Reading substitutions in a minibinder against MntR

The binder covers a patch of the transcriptional regulator MntR where helices meet neighbouring loops, a surface that mixes positively charged side chains with prolines, glutamines and a tyrosine.

Target sequence: MKEASNSPADETSGADARAEGFRQTRHNRRSELAEDYVELIAELIASRGEARQVEIAQRLGVAQPTVAKMLKRLAAEGLILQQPYRGIFLTEEGKSLAEMSRERHQVVESFLLALGISAETAQVDSEGIEHHVSQETLDAFREFLRKNS

Starting binder, 68 residues: PPEYYRRYARALYEILGVEDFGDLRRWLRFQLDMSDEEIDDFLRDEDAFSAFFRELIDEDDEDFFRRR

Modelled complex:
């Protein structure tokens, strides 16, 4: 195990670079939330036949107005379809995103299990890690799991 | 419909797709699984409605996992 030095040198240090960093971090969190939402919506549709806002908020531990705003954003991004009186549906793009998010979660969780981490801890830690793993790292996890199956 | 509903009707349409007061009741019933009694109590309580509406239109997106 090695620790490499992390000294970000950037010519844009200062207000402009810091402001861009804040905008990028906020954008990344929204993308991560979109993936979490569509994955949950897919799960609710599969398990209960429909996804409703109250169930989404309950599962995510988020206030109803916050869920409503996110659902409007997801619809504007073409990931879901919604009407006030009907269950929430995924578009084809939303289904694709949900599937990719679910696969990434499974790969990370399976890798943690293979390291000997308990099922409960692996589930929690994979939720926290899965959005921060590069494609290169995911591919390495998949290869490791394939070789050790 | 309560007077405060008219103040928020445009935002309710833009965010929730609610077109009138009857739609708001149907949205509360379907999406939030509220009983008619719970809906009546909520809509009669202007402070609760205003708190909900303020959160609904809050443009600060950094509080994504806020519990209630």
């Amino acid at each position: 195990m090695k620790e490499a030095s992390n000294s970000p040198a950037d010519e844009t240090s200062g207000a402009d670079a810091r402001a861009e960093g804040f905008r990028q971090t906020r954008h990344n969190r929204r993308s991560e939330l979109a993936e979490d939402y569509v994955e949950l919506i897919a799960e609710l549709i599969a398990s209960r036949g429909e996804a409703r806002q109250v169930e989404i908020a309950q599962r995510l531990g988020v206030a109803q107005p916050t869920v409503a705003k996110m659902l409007k954003r997801l619809a504007a991004e073409g990931l879901i379809l919604q009407q006030p009186y009907r269950g929430i549906f995924l578009t084809e793009e939303g289904k694709s995103l949900a599937e990719m998010s679910r696969e990434r979660h499974q790969v990370v969780e399976s890798f943690l299990l293979a390291l000997g981490i308990s099922a409960e801890t692996a589930q929690v830690d994979s939720e926290g890690i899965e959005h921060h793993v590069s494609q290169e790292t995911l591919d390495a996890f998949r290869e490791f799991l394939r070789k050790n199956s | 419909p309560p007077e405060y509903y008219r103040r928020y009707a445009r935002a309710l349409y833009e965010i929730l797709g609610v077109e009138d007061f009857g739609d708001l009741r149907r949205w509360l019933r379907f999406q939030l699984d509220m009983s008619d009694e719970e809906i009546d109590d909520f809509l009669r309580d202007e402070d609760a409605f205003s708190a909900f509406f303020r959160e609904l239109i809050d443009e600060d997106d950094e509080d994504f996992f806020r519990r209630r």

All structures and outcomes here are computed from models of the complex rather than measured. Each trial alters the baseline, the best design so far. Substitutions are always in the binder, and target residues are marked as such.

1. F30, in helix 2, lies against target R52, Y85, R86 and G87 and makes a backbone hydrogen bond with R52. What does F30M do? Prediction: The variant is far less likely to bind, by the model, and cannot be placed reliably. Flexible methionine probably cannot replace a flat ring against these loop residues.

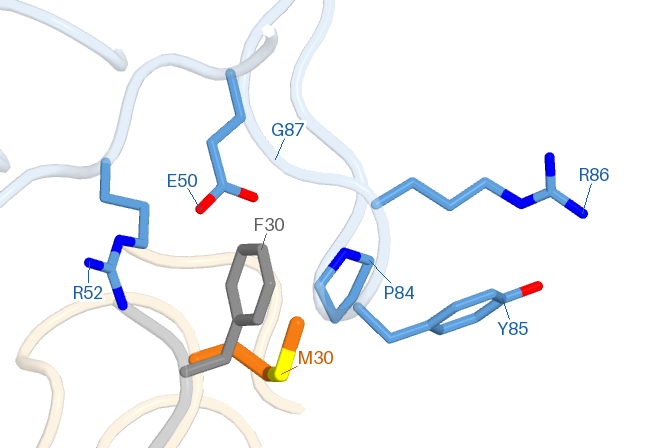
F30M near target R52, Y85, R86 and G87, with the old side chain gray, the new one orange and the target blue. Throughout, dashed lines are the polar contacts of just the one model drawn; the text follows the consensus of the predictions, so the two can differ.

2. E55, in helix 4, touches target P65 and has a backbone hydrogen bond with target K69. How does E55G fare? Prediction: It comes out ahead and becomes the baseline. Glycine keeps the hydrogen bond and loses the P65 contact. Removing a charged side chain from beside the nonpolar proline may help.

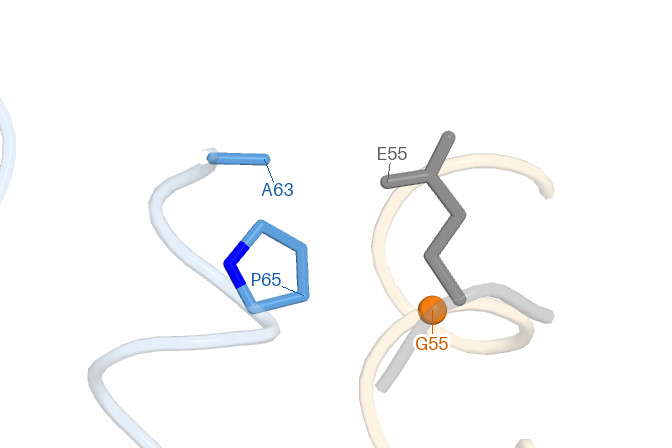
E55G near target A63 and P65.

3. L56, in helix 4, rests on target P65. In the following loop, D63 grazes target T66, and F64 meets target T66, K69 and M70. What follows from L56I, D63Q and F64S together? Prediction: The design falls far behind, with no dependable placement. Losing the F64 ring is a plausible cause, but the three effects cannot be separated.

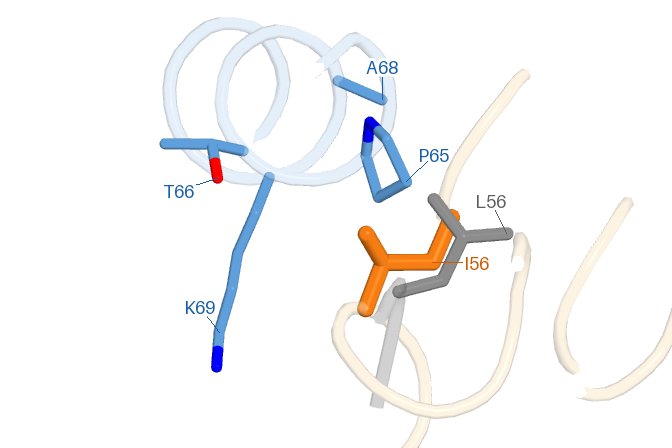
L56I near target P65, T66, A68 and K69.

4. D33, just past helix 2, touches target R52 and forms a salt bridge with it. What is the effect of D33F? Prediction: Binding becomes much less likely, and the model finds no convincing complex. The substitution both removes a charge and adds a bulky ring, so either could matter.

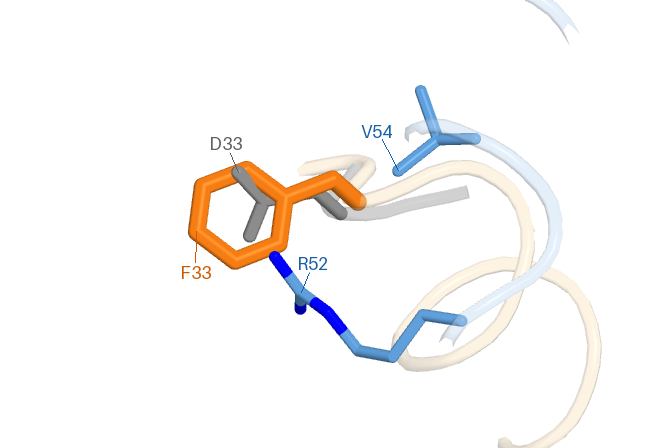
D33F, overlaid on the baseline pose, near target R52 and V54.

5. L56 sits against target P65. How does L56F compare? Prediction: It comes out behind. The ring reaches target A68 as well as P65, while binder L32 shifts from target Q53 to V54, and binder I15 and F52 gain contacts. The extra bulk may nudge the binder into a poorer fit.

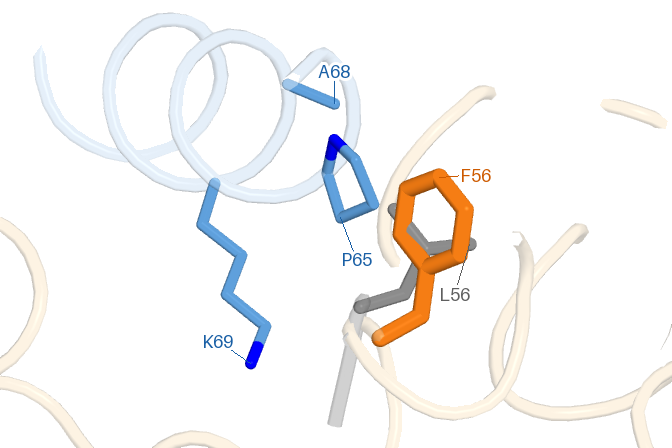
L56F near target P65, A68 and K69.

6. In this baseline, D23 (helix 2), E38 (helix 3) and S50 (helix 4) make no lasting target contact. What do D23Q, E38D and S50D do together? Prediction: The variant is more likely to bind, by the model, and all three are carried forward. Q23 lies against target Y85 and hydrogen-bonds to it, while D38 and D50 make no steady contact. Other contacts shift, and binder D61 loses its salt bridge with target R30. The Y85 contact may explain the gain, though Q23 is not tested alone.

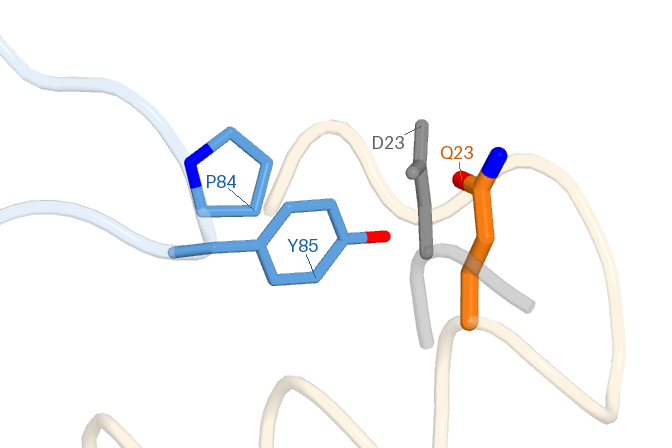
D23Q near target P84 and Y85.

7. D33 pairs with target R52 through a salt bridge. What happens with D33G? Prediction: The two designs are about level, and the baseline stays. Glycine makes no steady contact, so the bridge appears dispensable. This suggests that bulk, more than lost charge, is the trouble in trial 4.

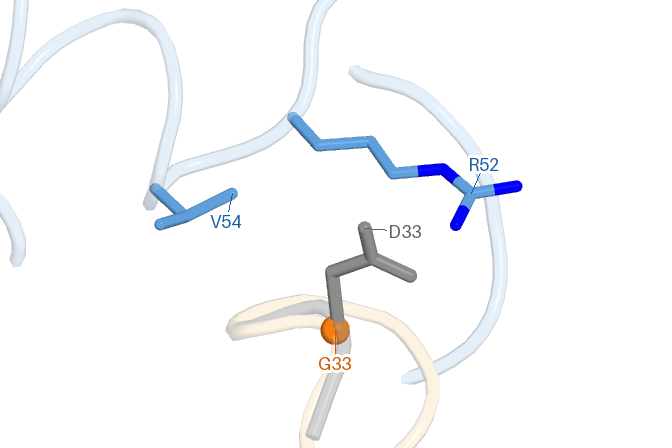
D33G near target R52 and V54.

8. L32, in helix 2, touches target V54 and Q64, D33 pairs with target R52, and L56 meets target P65. How do L32M, D33E and L56Q fare together? Prediction: They come out far behind, without a trustworthy pose. Changing both leucines may undo close nonpolar packing, but no single substitution can be blamed.

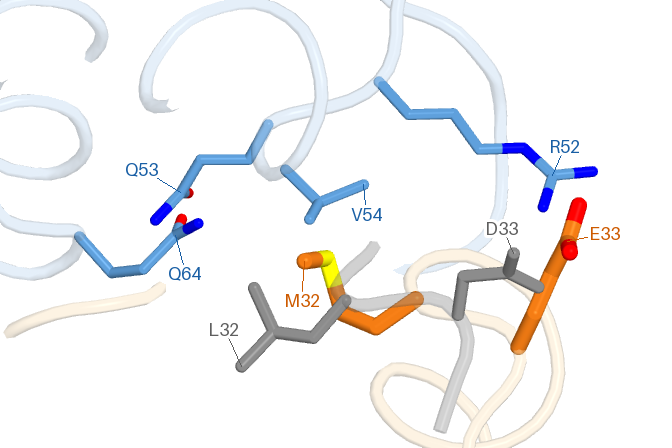
L32M and D33E, overlaid on the baseline pose, near target R52, Q53, V54 and Q64.

9. Q31 hydrogen-bonds to the backbone of target Q53, P84 and R86, and its own backbone bonds to that of target V54. Beside it, F30 covers target R52 and Y85 through G87, and L32 touches target V54 and Q64. What comes of F30R, Q31N and L32A? Prediction: By the model, the variant is far less likely to bind, and its position is uncertain. Arginine brings positive charge near target arginines, asparagine shortens the hydrogen-bonding reach, and alanine removes packing. Any of these could contribute.

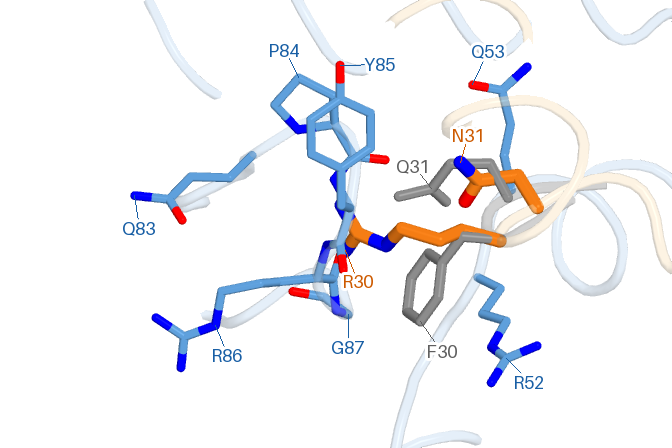
Q31N and F30R, overlaid on the baseline pose, near target R52, Q53, P84, Y85 and R86.

10. Q31, in helix 2, links the backbone of target Q53 and V54 with that of target P84 and R86. What does Q31W do? Prediction: It trails by a wide margin, and no reliable complex emerges. Tryptophan is probably too large, and it cannot reproduce the hydrogen bonds of the glutamine amide.

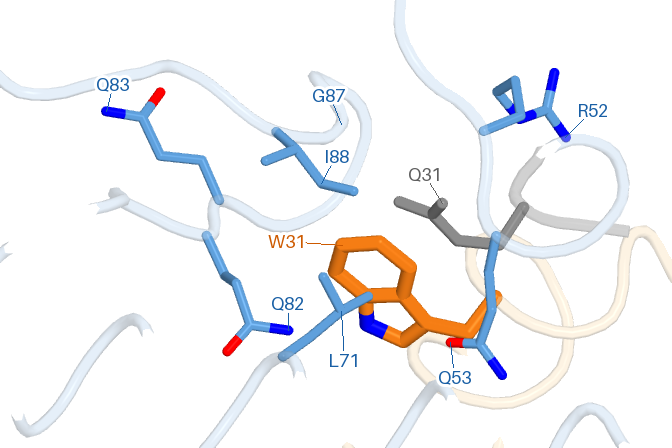
Q31W near target R52, Q53, Q83 and G87.

11. R67, in the binder's tail, forms a salt bridge with target D36. How does R67L compare? Prediction: There is little difference, and the baseline is kept. Leucine makes no steady contact, and binder F64 loses touch with target R73. These peripheral contacts seem to count for little.

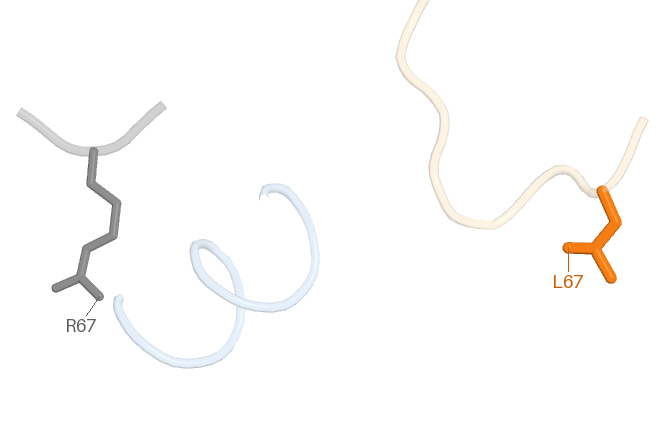
R67L, with the old binder overlaid on the new pose and no target residue close enough to draw.

12. F30 lies against target R52 and Y85 through G87, loop residue D45 has no steady contact, and G55 has a backbone hydrogen bond with target K69. What follows from F30R, D45N and G55D? Prediction: The design comes out far behind and cannot be positioned with confidence. Losing the F30 ring is the likeliest cause given trial 1, though the other substitutions may add to it.

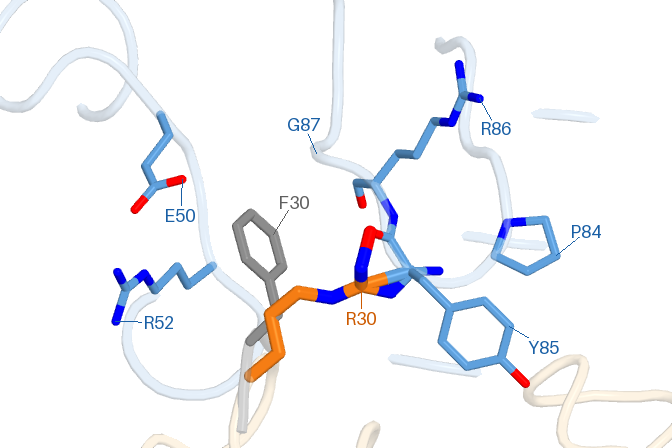
F30R near target R52, Y85, R86 and G87.

13. Y4, in helix 1, has no lasting contact with the target. What is the effect of Y4E? Prediction: The model finds binding more likely, and this becomes the baseline. E4 makes no steady contact either. Binder L32 regains target Q53 and binder F52 loses target Q64, but these shifts do not clearly explain the gain.

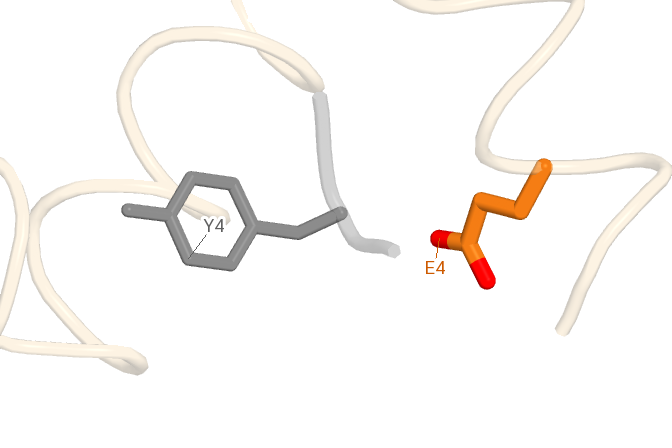
Y4E, with the old binder overlaid on the new pose and no target residue close enough to draw.

14. L56 still rests on target P65. How does L56F fare in this baseline? Prediction: It comes out behind, as in trial 5. The ring again adds target A68, binder F52 gains target Q64, and binder L32 loses target Q53. The repeat suggests that leucine's size suits this spot better.

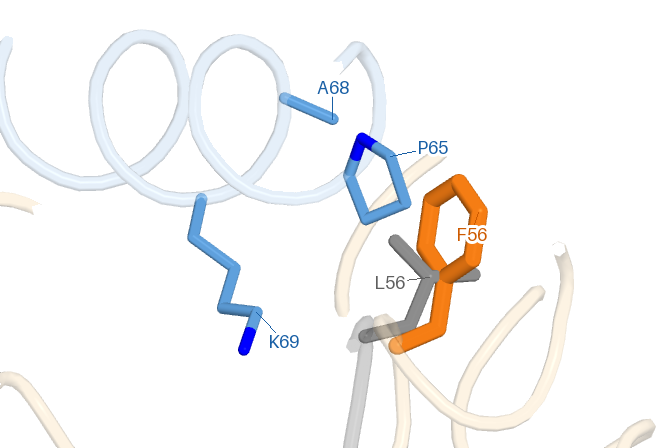
L56F near target P65, A68 and K69.

15. L32 lies against target Q53 and Q64. What happens with L32F? Prediction: The variant is much less likely to bind, by the model, and has no credible pose. A rigid ring probably crowds this site and may displace neighbouring F30 and Q31.

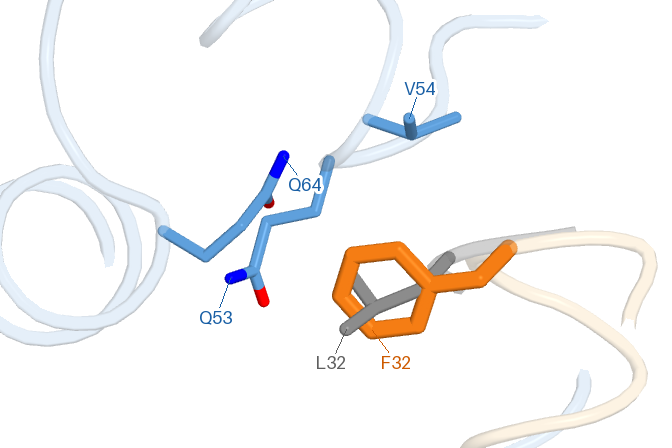
L32F near target Q53, V54 and Q64.

16. F53, in helix 4, makes no steady target contact. What does F53M do? Prediction: It comes out ahead and is carried forward. Methionine makes none either, so contacts do not explain the result. A change in the binder's internal packing is one possibility.

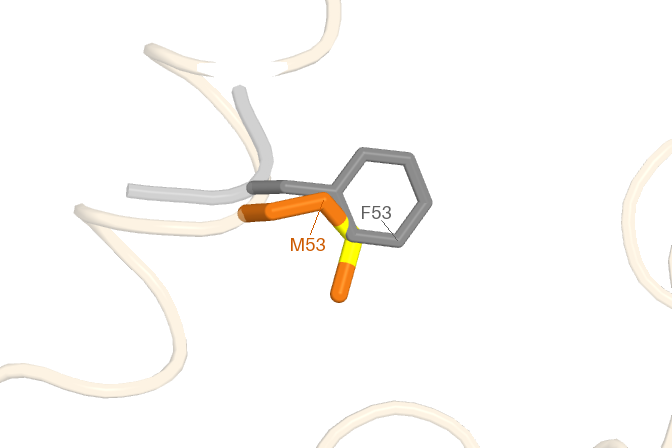
F53M, with no target residue close enough to draw.

17. D58, just past helix 4, has a backbone hydrogen bond with target K69. How does D58E compare? Prediction: It is roughly even with the baseline, which stays. The bond persists, as might be expected when the backbone is involved. Binder E19 gains a hydrogen bond to target Y85 as Q23 loses one, and binder F64 leaves target L33.

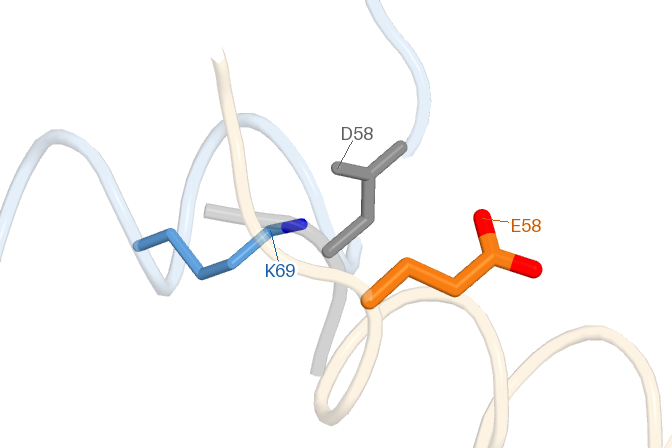
D58E near target K69.

18. F30 still covers target R52, Y85, R86 and G87. What comes of F30E? Prediction: Binding is far less likely, and the model cannot settle on a pose. Although glutamate could pair with the nearby arginines, charge apparently does not make up for the ring's broad surface.

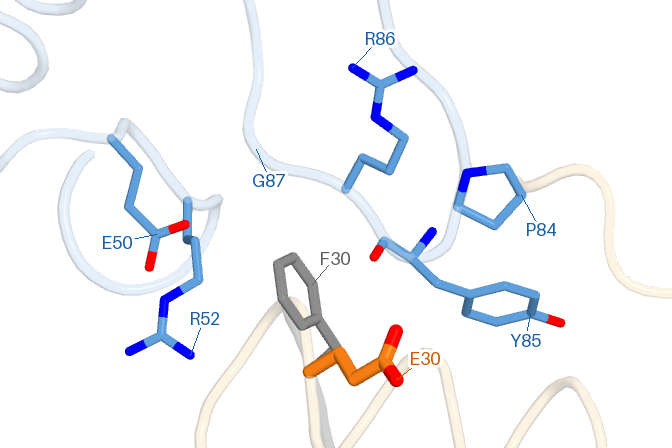
F30E, overlaid on the baseline pose, near target R52, Y85, R86 and G87.

The best design overall comes from trial 16 and carries Y4E, D23Q, E38D, S50D, F53M and E55G. It is far ahead of the start in the prediction, with a confidently modelled interface.

Final binder: PPEEYRRYARALYEILGVEDFGQLRRWLRFQLDMSDEDIDDFLRDEDAFDAFMRGLIDEDDEDFFRRR

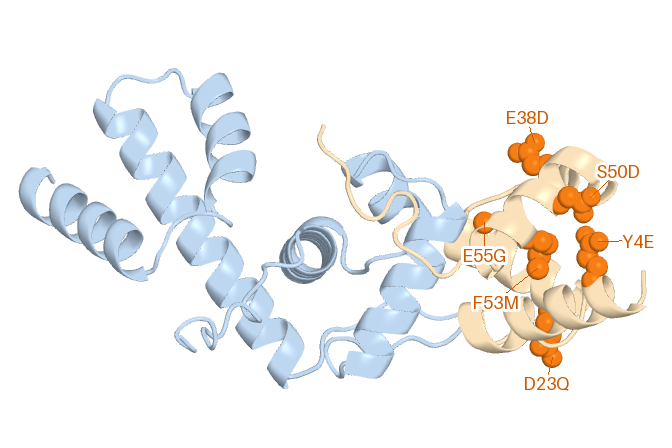
The final complex, with the target pale blue, the binder pale orange and side chains that differ from the start as orange spheres.

Against MntR, the predictions favor an interface built on binder positions 30 to 32: phenylalanine against target R52 and Y85 through G87, glutamine bonding to the target backbone, and leucine against target Q53, V54 and Q64. Near target P65, they prefer glycine to glutamate at 55 and leucine to phenylalanine at 56. Q23 beside target Y85 and F64 against target T66 and M70 are worth keeping, though neither is tested alone.

The salt bridges from 33 and 67 each appear optional, and glutamate at 4 and methionine at 53 help without steady target contact. The predictions argue against replacing the ring at 30 with a flexible or charged side chain, and against placing bulky aromatics at 31, 32, 33 or 56.